A glycine, the one residue with no side chain, sat among threonines and arginines at the largely helical binding site of the target, a YerC/YecD family TrpR-related protein from Lysobacter niastensis. The binder was a 63-residue minibinder with three helices.

Target sequence: MKRRAQEVDAAEDPMGSLAAAFAGLRSTAQIKAFLEDLCTPAELESMTDRWRVVPLLAEGVPYREIHERTAVSVTTIGRVARTLERGAGGYAAAMARHTKRSR

Starting binder sequence: QRPLTEQERFTALLTEAGRTGDMSPFREFMMEFLGDDEAGRKELEEEMEEAKEMAREMAAEAQ

In silico complex, binder last:
């Protein structure tokens, strides 16, 4: 695949352009830096809260225990669970990599 | 019959709330679920408008 095919026009597909920027990063450190530049602290906190909940839900941890362990609101836990079941599949893809690393 | 998981009960009650427009059964379930967790109860009340929005989305998907 040629490098030309990686270019995404932000004016025509802004979400695709942003995703391509992430895909070009090579390390956890680069991705962390990009997120810190892109987001406010509140946005980062919201996103990291959601990610913390994902593997716990996949392991079958009950909602009450997740809430107690993470302090993440039950409404947020419920939305993450719904997204795992009916979303775009991004959590599942990221979780597959997470499981390999945590073993 | 088998007991529903917390996730299944959450989903069922919220979907029904979206269908009927009545959040009371979901709210009651959540208050019982949270028990004497005062911070959690206050958080639920503050997030009720978001919960209503999620309920509408879930009911629409179930149609």
């Amino acid at each position: 695949m040629k490098r030309r095919a990686q270019e995404v026009d932000a004016a025509e597909d802004p979400m695709g352009s942003l995703a391509a920027a992430f895909a070009g990063l090579r390390s956890t450190a680069q991705i962390k830096a990009f997120l810190e530049d892109l987001c406010t602290p509140a946005e980062l906190e919201s996103m990291t809260d959601r990610w913390r909940v994902v593997p716990l839900l996949a392991e079958g941890v009950p909602y009450r225990e997740i809430h107690e362990r993470t302090a993440v609101s039950v409404t947020t836990i419920g939305r993450v669970a719904r997204t795992l079941e009916r979303g775009a599949g991004g959590y599942a893809a990221a979780m597959a990599r997470h499981t390999k690393r945590s073993r | 019959q088998r007991p529903l998981t917390e996730q299944e009960r959450f989903t069922a009650l919220l979907t029904e709330a979206g269908r009927t427009g009545d959040m009371s059964p979901f709210r009651e379930f959540m208050m019982e679920f949270l028990g004497d967790d005062e911070a959690g109860r206050k958080e639920l009340e503050e997030e009720m408008e978001e919960a209503k929005e999620m309920a509408r989305e879930m009911a629409a998907e179930a149609q």

All structures and outcomes were computed, with each verdict resting on a predicted interface and none on an assay.

## Mutant 1: Q7Y, L34N, E61W

In the starting binder, Gln7 (helix 1) rested on target Tyr63, loop residue Leu34 grazed target His67 and Val74, and Glu61 (helix 3) formed salt bridges with target Arg82 and Arg86. Carrying these mutations, the binder was essentially unchanged in predicted binding, and the start remained the running best. Tyr7 lay against target Ala81, Arg82 and Glu85, Asn34 made no lasting contact, and Trp61 only brushed Arg82. New packing may have offset the lost salt bridges.

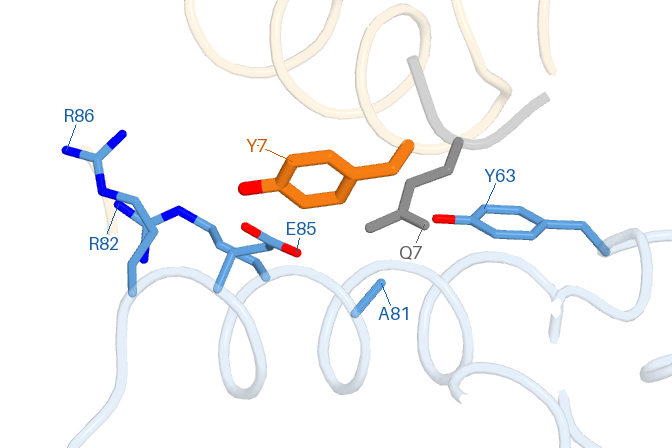
Q7Y with target Tyr63, Ala81, Arg82, Glu85 and Arg86, showing the old side chain in gray, the new in orange and target residues in blue. Only one of the repeated predictions is pictured each time, with dashes for its possible hydrogen bonds; the discussion ignores those that don't recur across predictions.

## Mutant 2: E6D, F10R

On helix 1, Glu6 touched target Tyr63 and hydrogen-bonded to the backbone there and at Arg64, while Phe10 covered target Tyr63, Val74 and Gly78. The two mutations severely hurt modelled binding. No reliable complex emerged, possibly because a charged arginine suited this largely nonpolar patch poorly, although the shorter Asp6 may have contributed.

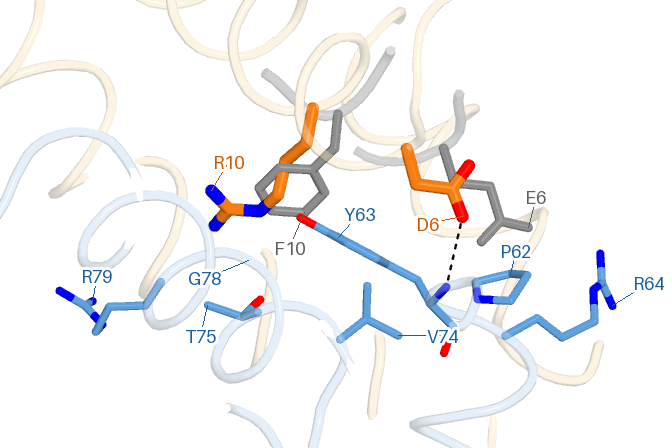
F10R and E6D near target Tyr63, Arg64, Val74 and Gly78.

## Mutant 3: M54L

Met54, on helix 3, leaned on target Arg79. With M54L, the target was expected to be held about equally tightly, and the mutation was not kept. Leucine met the same arginine, suggesting that one aliphatic side chain stood in for the other.

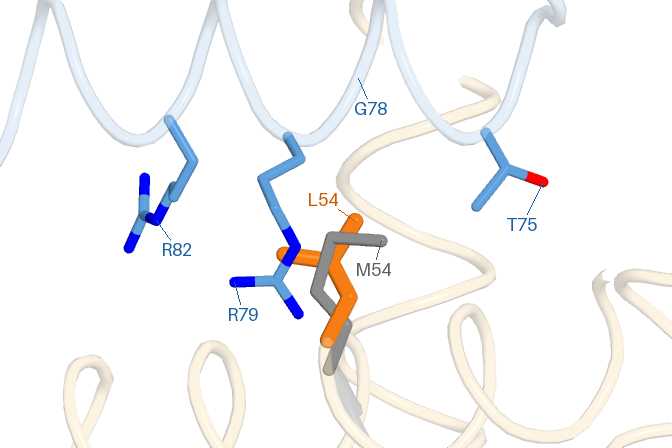
M54L with target Thr75, Gly78, Arg79 and Arg82.

## Mutant 4: M54F

The same methionine, whose sole partner was target Arg79, became phenylalanine. The binder bearing M54F outperformed the running best in the prediction and replaced it. Phe54 spanned target Thr75, Gly78, Arg79 and Arg82, its flat ring probably filling the space beside the glycine and lying against the arginine stems. Elsewhere, binder Leu34 and Glu43 gained contacts with target His67.

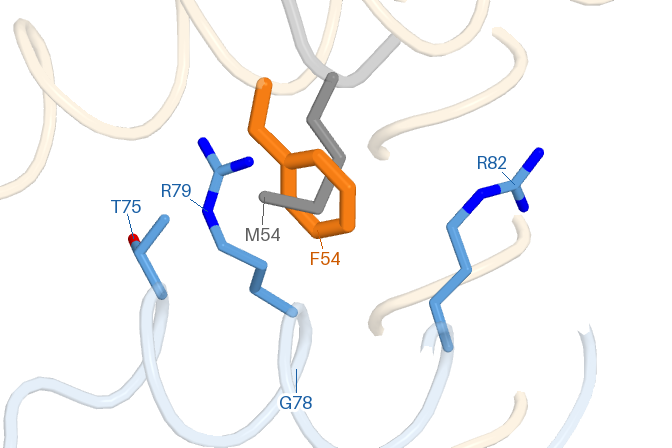
M54F with target Thr75, Gly78, Arg79 and Arg82.

## Mutant 5: E32A, E50V, M58F

Glu32 (helix 2) scarcely reached target Arg64. On helix 3, Glu50 hydrogen-bonded to target Ser73 and Thr76 and touched Thr75, while Met58 met target Arg82. The computed outcome of mutating all three was a decline in binding. Ala32 made a backbone hydrogen bond to target Arg64 and Phe58 engaged target Arg79 and Arg82, but Val50 retained only the Thr75 packing. Losing the bonds to two hydroxyl-bearing residues was one plausible cause.

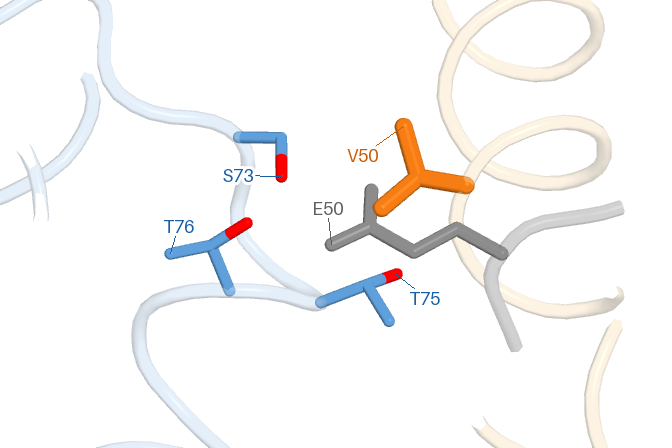
E50V with target Ser73, Thr75 and Thr76.

## Mutant 6: Q7W, E57Q, M58G

Binder Gln7 contacted target Tyr63, Glu57 (helix 3) formed a salt bridge with target Arg79, and Met58 rested on target Arg82. Carrying the three mutations, the binder was greatly impaired in predicted binding and could not be placed with confidence. The bulky tryptophan, the lost charge or a helix-weakening glycine could each have been responsible.

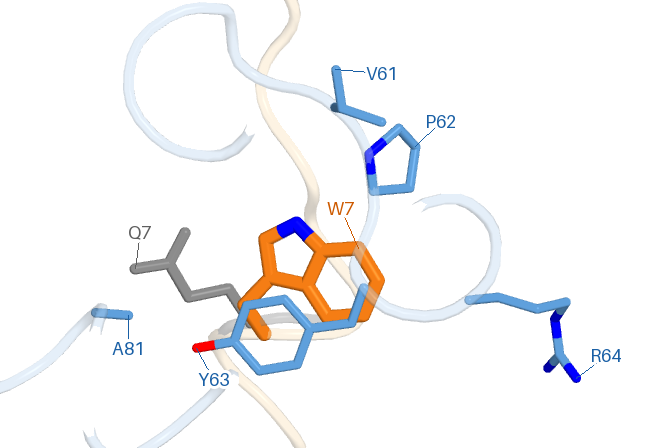
Q7W, laid onto the earlier design's pose, near target Tyr63, Arg64 and Ala81.

## Mutant 7: F33I, E47N

Phe33 (helix 2) nestled against target Tyr63, Arg64 and Val74. Glu47 (helix 3) lay on target Ser73 and Val74, hydrogen-bonding to the Val74 and Thr75 backbone and the Thr75 side chain. When evaluated, the pair badly hurt computed binding. The complex was left uncertain, perhaps because aromatic packing and a charged hydrogen-bond acceptor disappeared together.

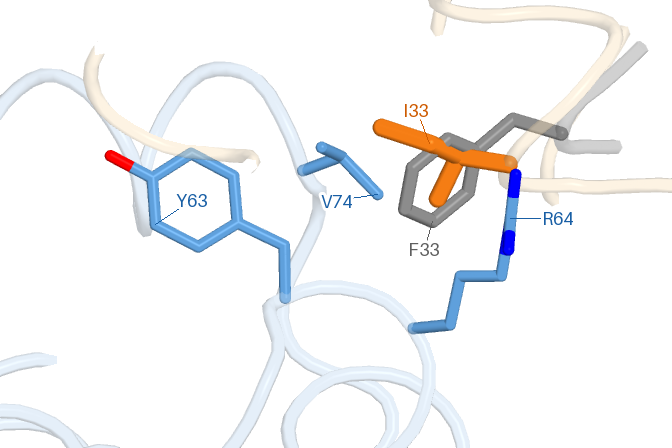
F33I with target Tyr63, Arg64 and Val74.

## Mutant 8: F54T

Binder Phe54 covered target Thr75, Gly78, Arg79 and Arg82. With threonine in its place, the target was predicted to be held far more weakly. No dependable binding mode remained. A small, polar, beta-branched residue presumably could not cover that surface, and it is also less suited to a helix.

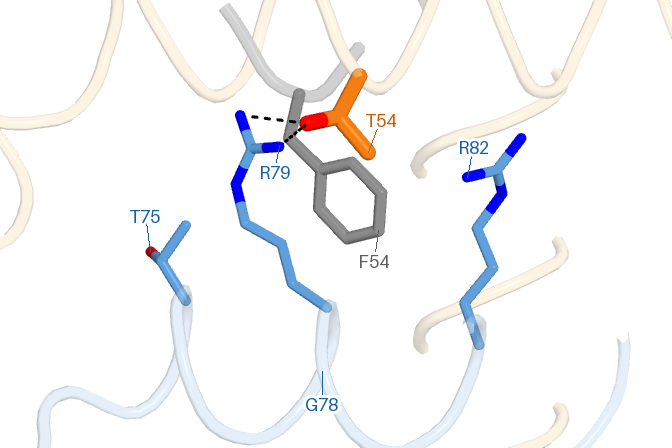
F54T with target Thr75, Gly78, Arg79 and Arg82.

## Mutant 9: F10H, E43K

Binder Phe10 lay across target Tyr63, Val74, Thr75 and Gly78, and Glu43 (helix 3) hydrogen-bonded to target His67. The binder bearing both mutations underperformed the running best in the model. His10 kept only the Tyr63 contact, and Lys43 hardly reached His67. The smaller, more polar ring seemed to cover the patch less well, though the charge reversal could also have mattered.

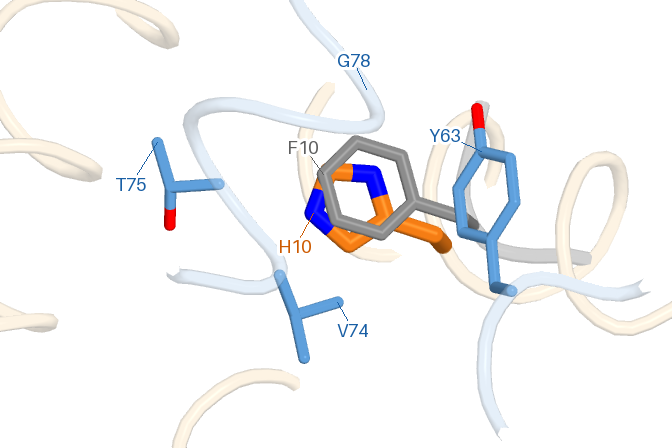
F10H with target Tyr63, Val74, Thr75 and Gly78.

## Mutant 10: E43A, E47F

These mutations removed binder Glu43, bonded to target His67, and Glu47, bonded to target Val74 and Thr75. The predicted outcome was a steep decline in binding, with no trustworthy placement. The likelier cause was Phe47, whose ring could not replace a carboxylate's hydrogen bonds to the target backbone.

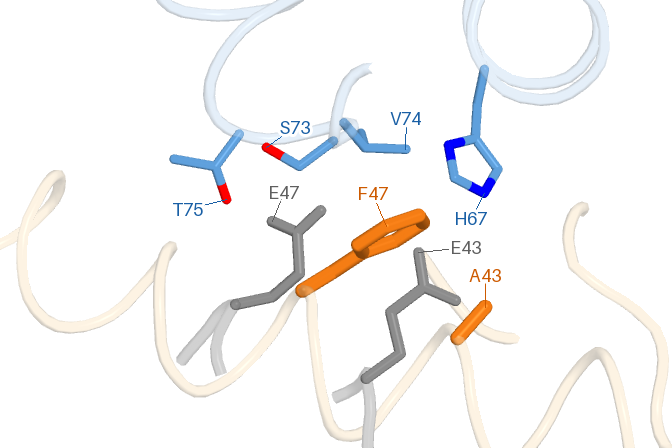
E47F and E43A with target His67, Ser73, Val74 and Thr75.

## Mutant 11: F33I, E47H

Isoleucine again replaced Phe33, the partner of target Tyr63, Arg64 and Val74, while histidine replaced Glu47 beside target Ser73 to Thr75. So changed, the binder was heavily impaired in modelled binding. Its position on the target was unresolved, and because F33I was never tested alone, the effects at the two sites could not be separated.

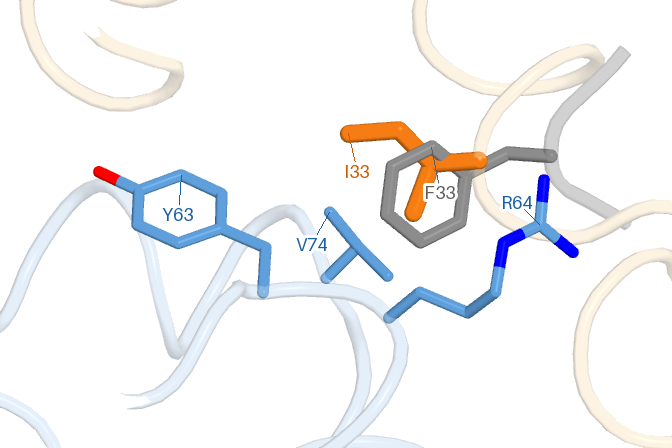
F33I beside target Tyr63, Arg64 and Val74.

## Mutant 12: E43S

Binder Glu43, which hydrogen-bonded to target His67, was mutated alone. E43S neither helped nor hurt predicted binding appreciably and was not carried forward. Ser43 had no persistent contact with the target, so that hydrogen bond appeared dispensable.

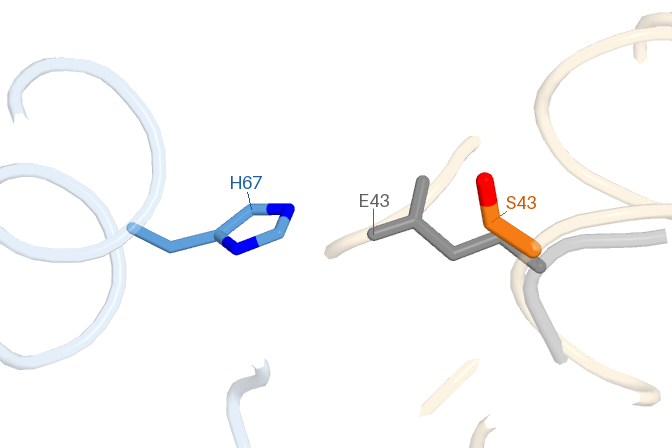
E43S with target His67.

## Mutant 13: F54W, E57D, E61W

Along helix 3, Phe54 covered the surface around target Gly78, while Glu57 and Glu61 paired with target Arg79 and Arg82, respectively. With all three mutated, the target was expected to be held much more weakly. No credible complex formed. Tryptophan may have been too large at position 54, or disturbing both salt bridges may have been enough.

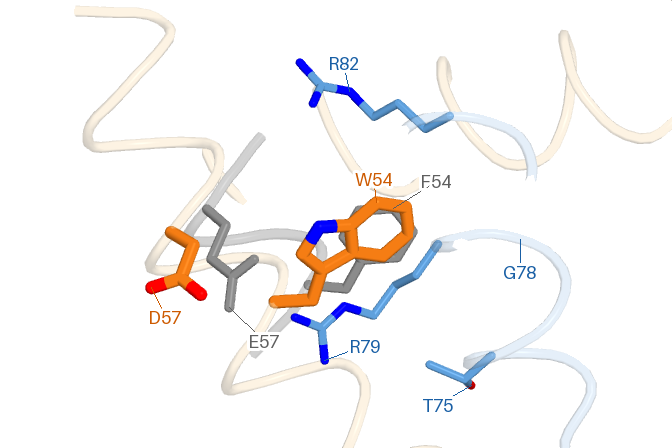
F54W and E57D with target Thr75, Gly78, Arg79 and Arg82.

## Mutant 14: E43P, E57A

Binder Glu43 bonded to target His67, and Glu57 paired with target Arg79. The binder bearing E43P and E57A was predicted to underperform the running best. Neither new residue held a stable contact. Since serine had been tolerated at position 43, the lost salt bridge or proline's disturbance of helix 3 was the more probable explanation.

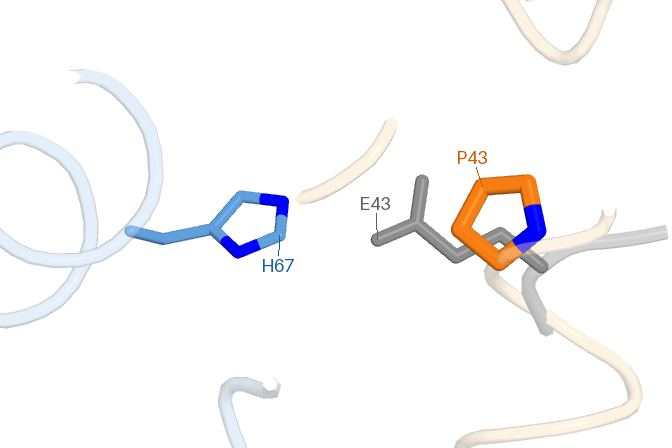
E43P with target His67.

## Mutant 15: E43Y, E50T, E57Q

Three helix 3 glutamates were replaced: Glu43 at target His67, Glu50 at target Ser73, Thr75 and Thr76, and Glu57 at target Arg79. The result was a large decline in computed binding. No convincing arrangement was found, perhaps because so much negative charge and hydrogen bonding had been removed opposite an arginine-rich site.

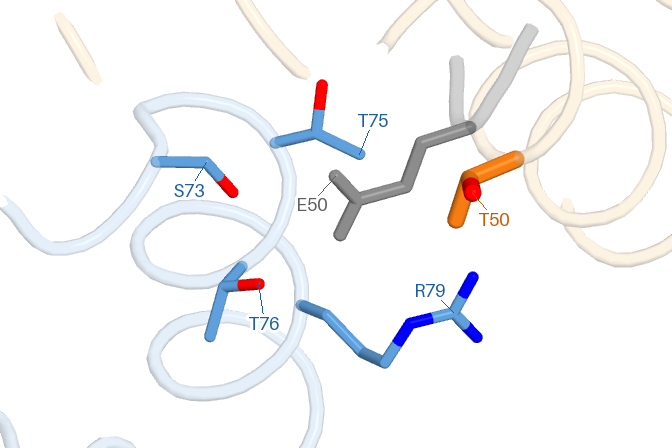
E50T with target Ser73, Thr75, Thr76 and Arg79.

## Mutant 16: E6Y, L34F

Binder Glu6 bonded to the backbone of target Tyr63 and Arg64 and formed a salt bridge with the latter, while loop residue Leu34 touched target His67. Carrying both mutations, the binder was improved in predicted binding and became the running best. Tyr6 lay against target Tyr63, Phe34 only skimmed target His67 and Val74, and neighbouring Phe33 gained contact with His67. These modest contacts did not clearly explain the gain.

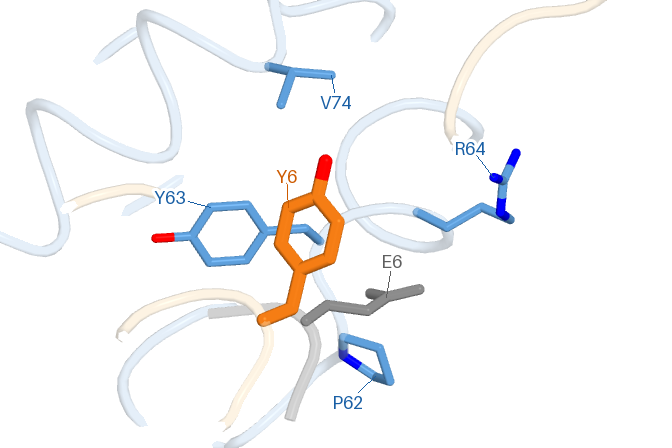
E6Y with target Pro62, Tyr63, Arg64 and Val74.

## Mutant 17: M58D, E61D

Near the end of helix 3, Met58 rested on target Arg82 and Glu61 formed a salt bridge with it. Changing both to aspartate hurt modelled binding. Asp58 kept the packing and took over the salt bridge, whereas Asp61 lost contact. The charge pair had merely moved, probably at the cost of methionine's larger nonpolar surface and some helix stability.

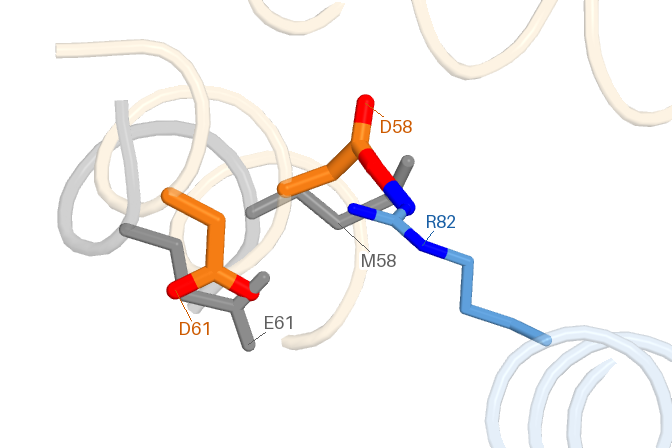
M58D and E61D with target Arg82.

## Mutant 18: Y6E, T11N, E47D

On helix 1, Tyr6 touched target Tyr63 and Thr11 had no regular partner; on helix 3, Glu47 engaged target Ser73, Val74 and Thr75. With these mutations, the target was predicted to be held more tightly, and the mutant became the running best. Restored Glu6 bonded to the target Tyr63 backbone, Asn11 grazed target Arg82 and Glu85, and Asp47 preserved the glutamate's contacts. Binder Phe34 settled onto target His67 and Val74, and binder Ala51 onto target Thr75. The shorter acid may have drawn the surfaces closer, but no single mutation could be credited.

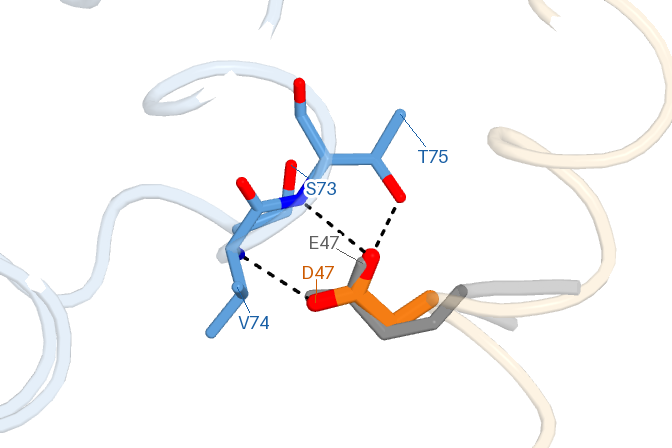
E47D with target Ser73, Val74 and Thr75.

## Mutant 19: D47T

Binder Asp47, which lay on target Ser73 and Val74 and hydrogen-bonded to Val74 and Thr75, became threonine. The predicted outcome was a sharp decline in binding. Thr47 retained only the bond from its own backbone to target Thr75. Its neutral hydroxyl apparently could not replace a carboxylate at the start of a target helix, where backbone amides are typically exposed.

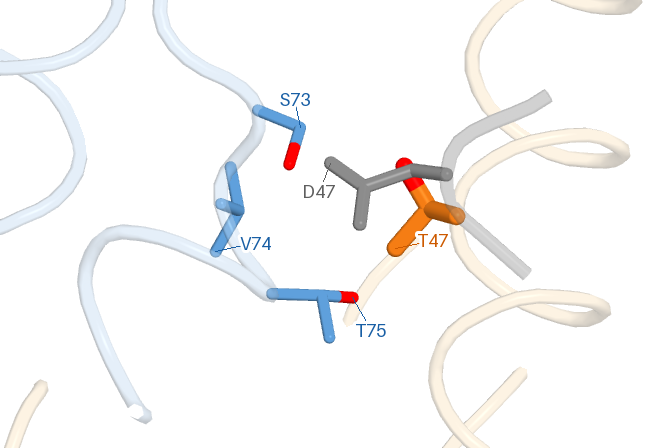
D47T with target Ser73, Val74 and Thr75.

## The overall best design

Mutant 18 was the overall best, differing from the start by T11N, L34F, E47D and M54F. Its predicted binding was far better than the starting binder's, and its interface was modelled with moderate confidence.

Final binder sequence: QRPLTEQERFNALLTEAGRTGDMSPFREFMMEFFGDDEAGRKELEEDMEEAKEFAREMAAEAQ

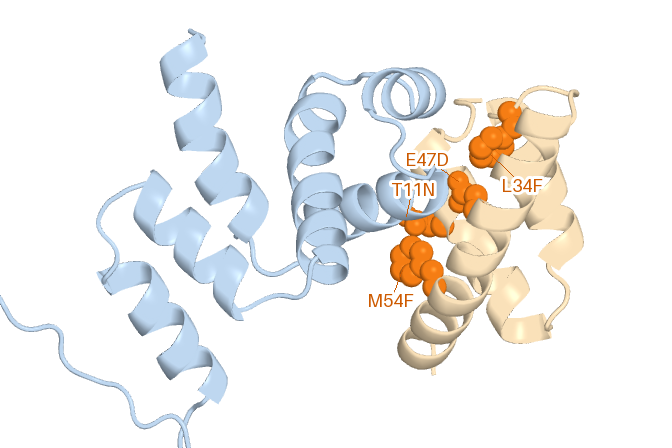
The whole final complex, with the target in pale blue, the binder in pale orange and side chains that differ from the start as orange spheres.

## What this target wants from a binder

The predictions most clearly favored two binder features, each supported by single mutations. Position 54 was best served by phenylalanine, lying against target Thr75, Arg79 and Arg82; methionine and leucine did less well, and threonine far worse. Position 47 called for a carboxylate facing the backbone of target Val74 and Thr75, supplied by aspartate in the best design.

On the weaker evidence of combined mutations, the predictions also favored phenylalanines at binder positions 10, 33 and 34, around target Tyr63, His67 and Val74. Along helix 3 they favored keeping Glu50 opposite target Ser73 and Thr76, Glu57 opposite target Arg79, and Met58 against target Arg82. Other positions appeared more flexible: 43 accepted serine, improved designs carried either glutamate or tyrosine at 6, and one mutant lost the Glu61 salt bridges at little net cost.

The predictions argued against uncharged residues at position 47, a small polar residue at 54, and polar or charged replacements for Phe10. Mutants that stripped several acids from helix 3, or put glycine or proline into it, were also predicted to bind more weakly.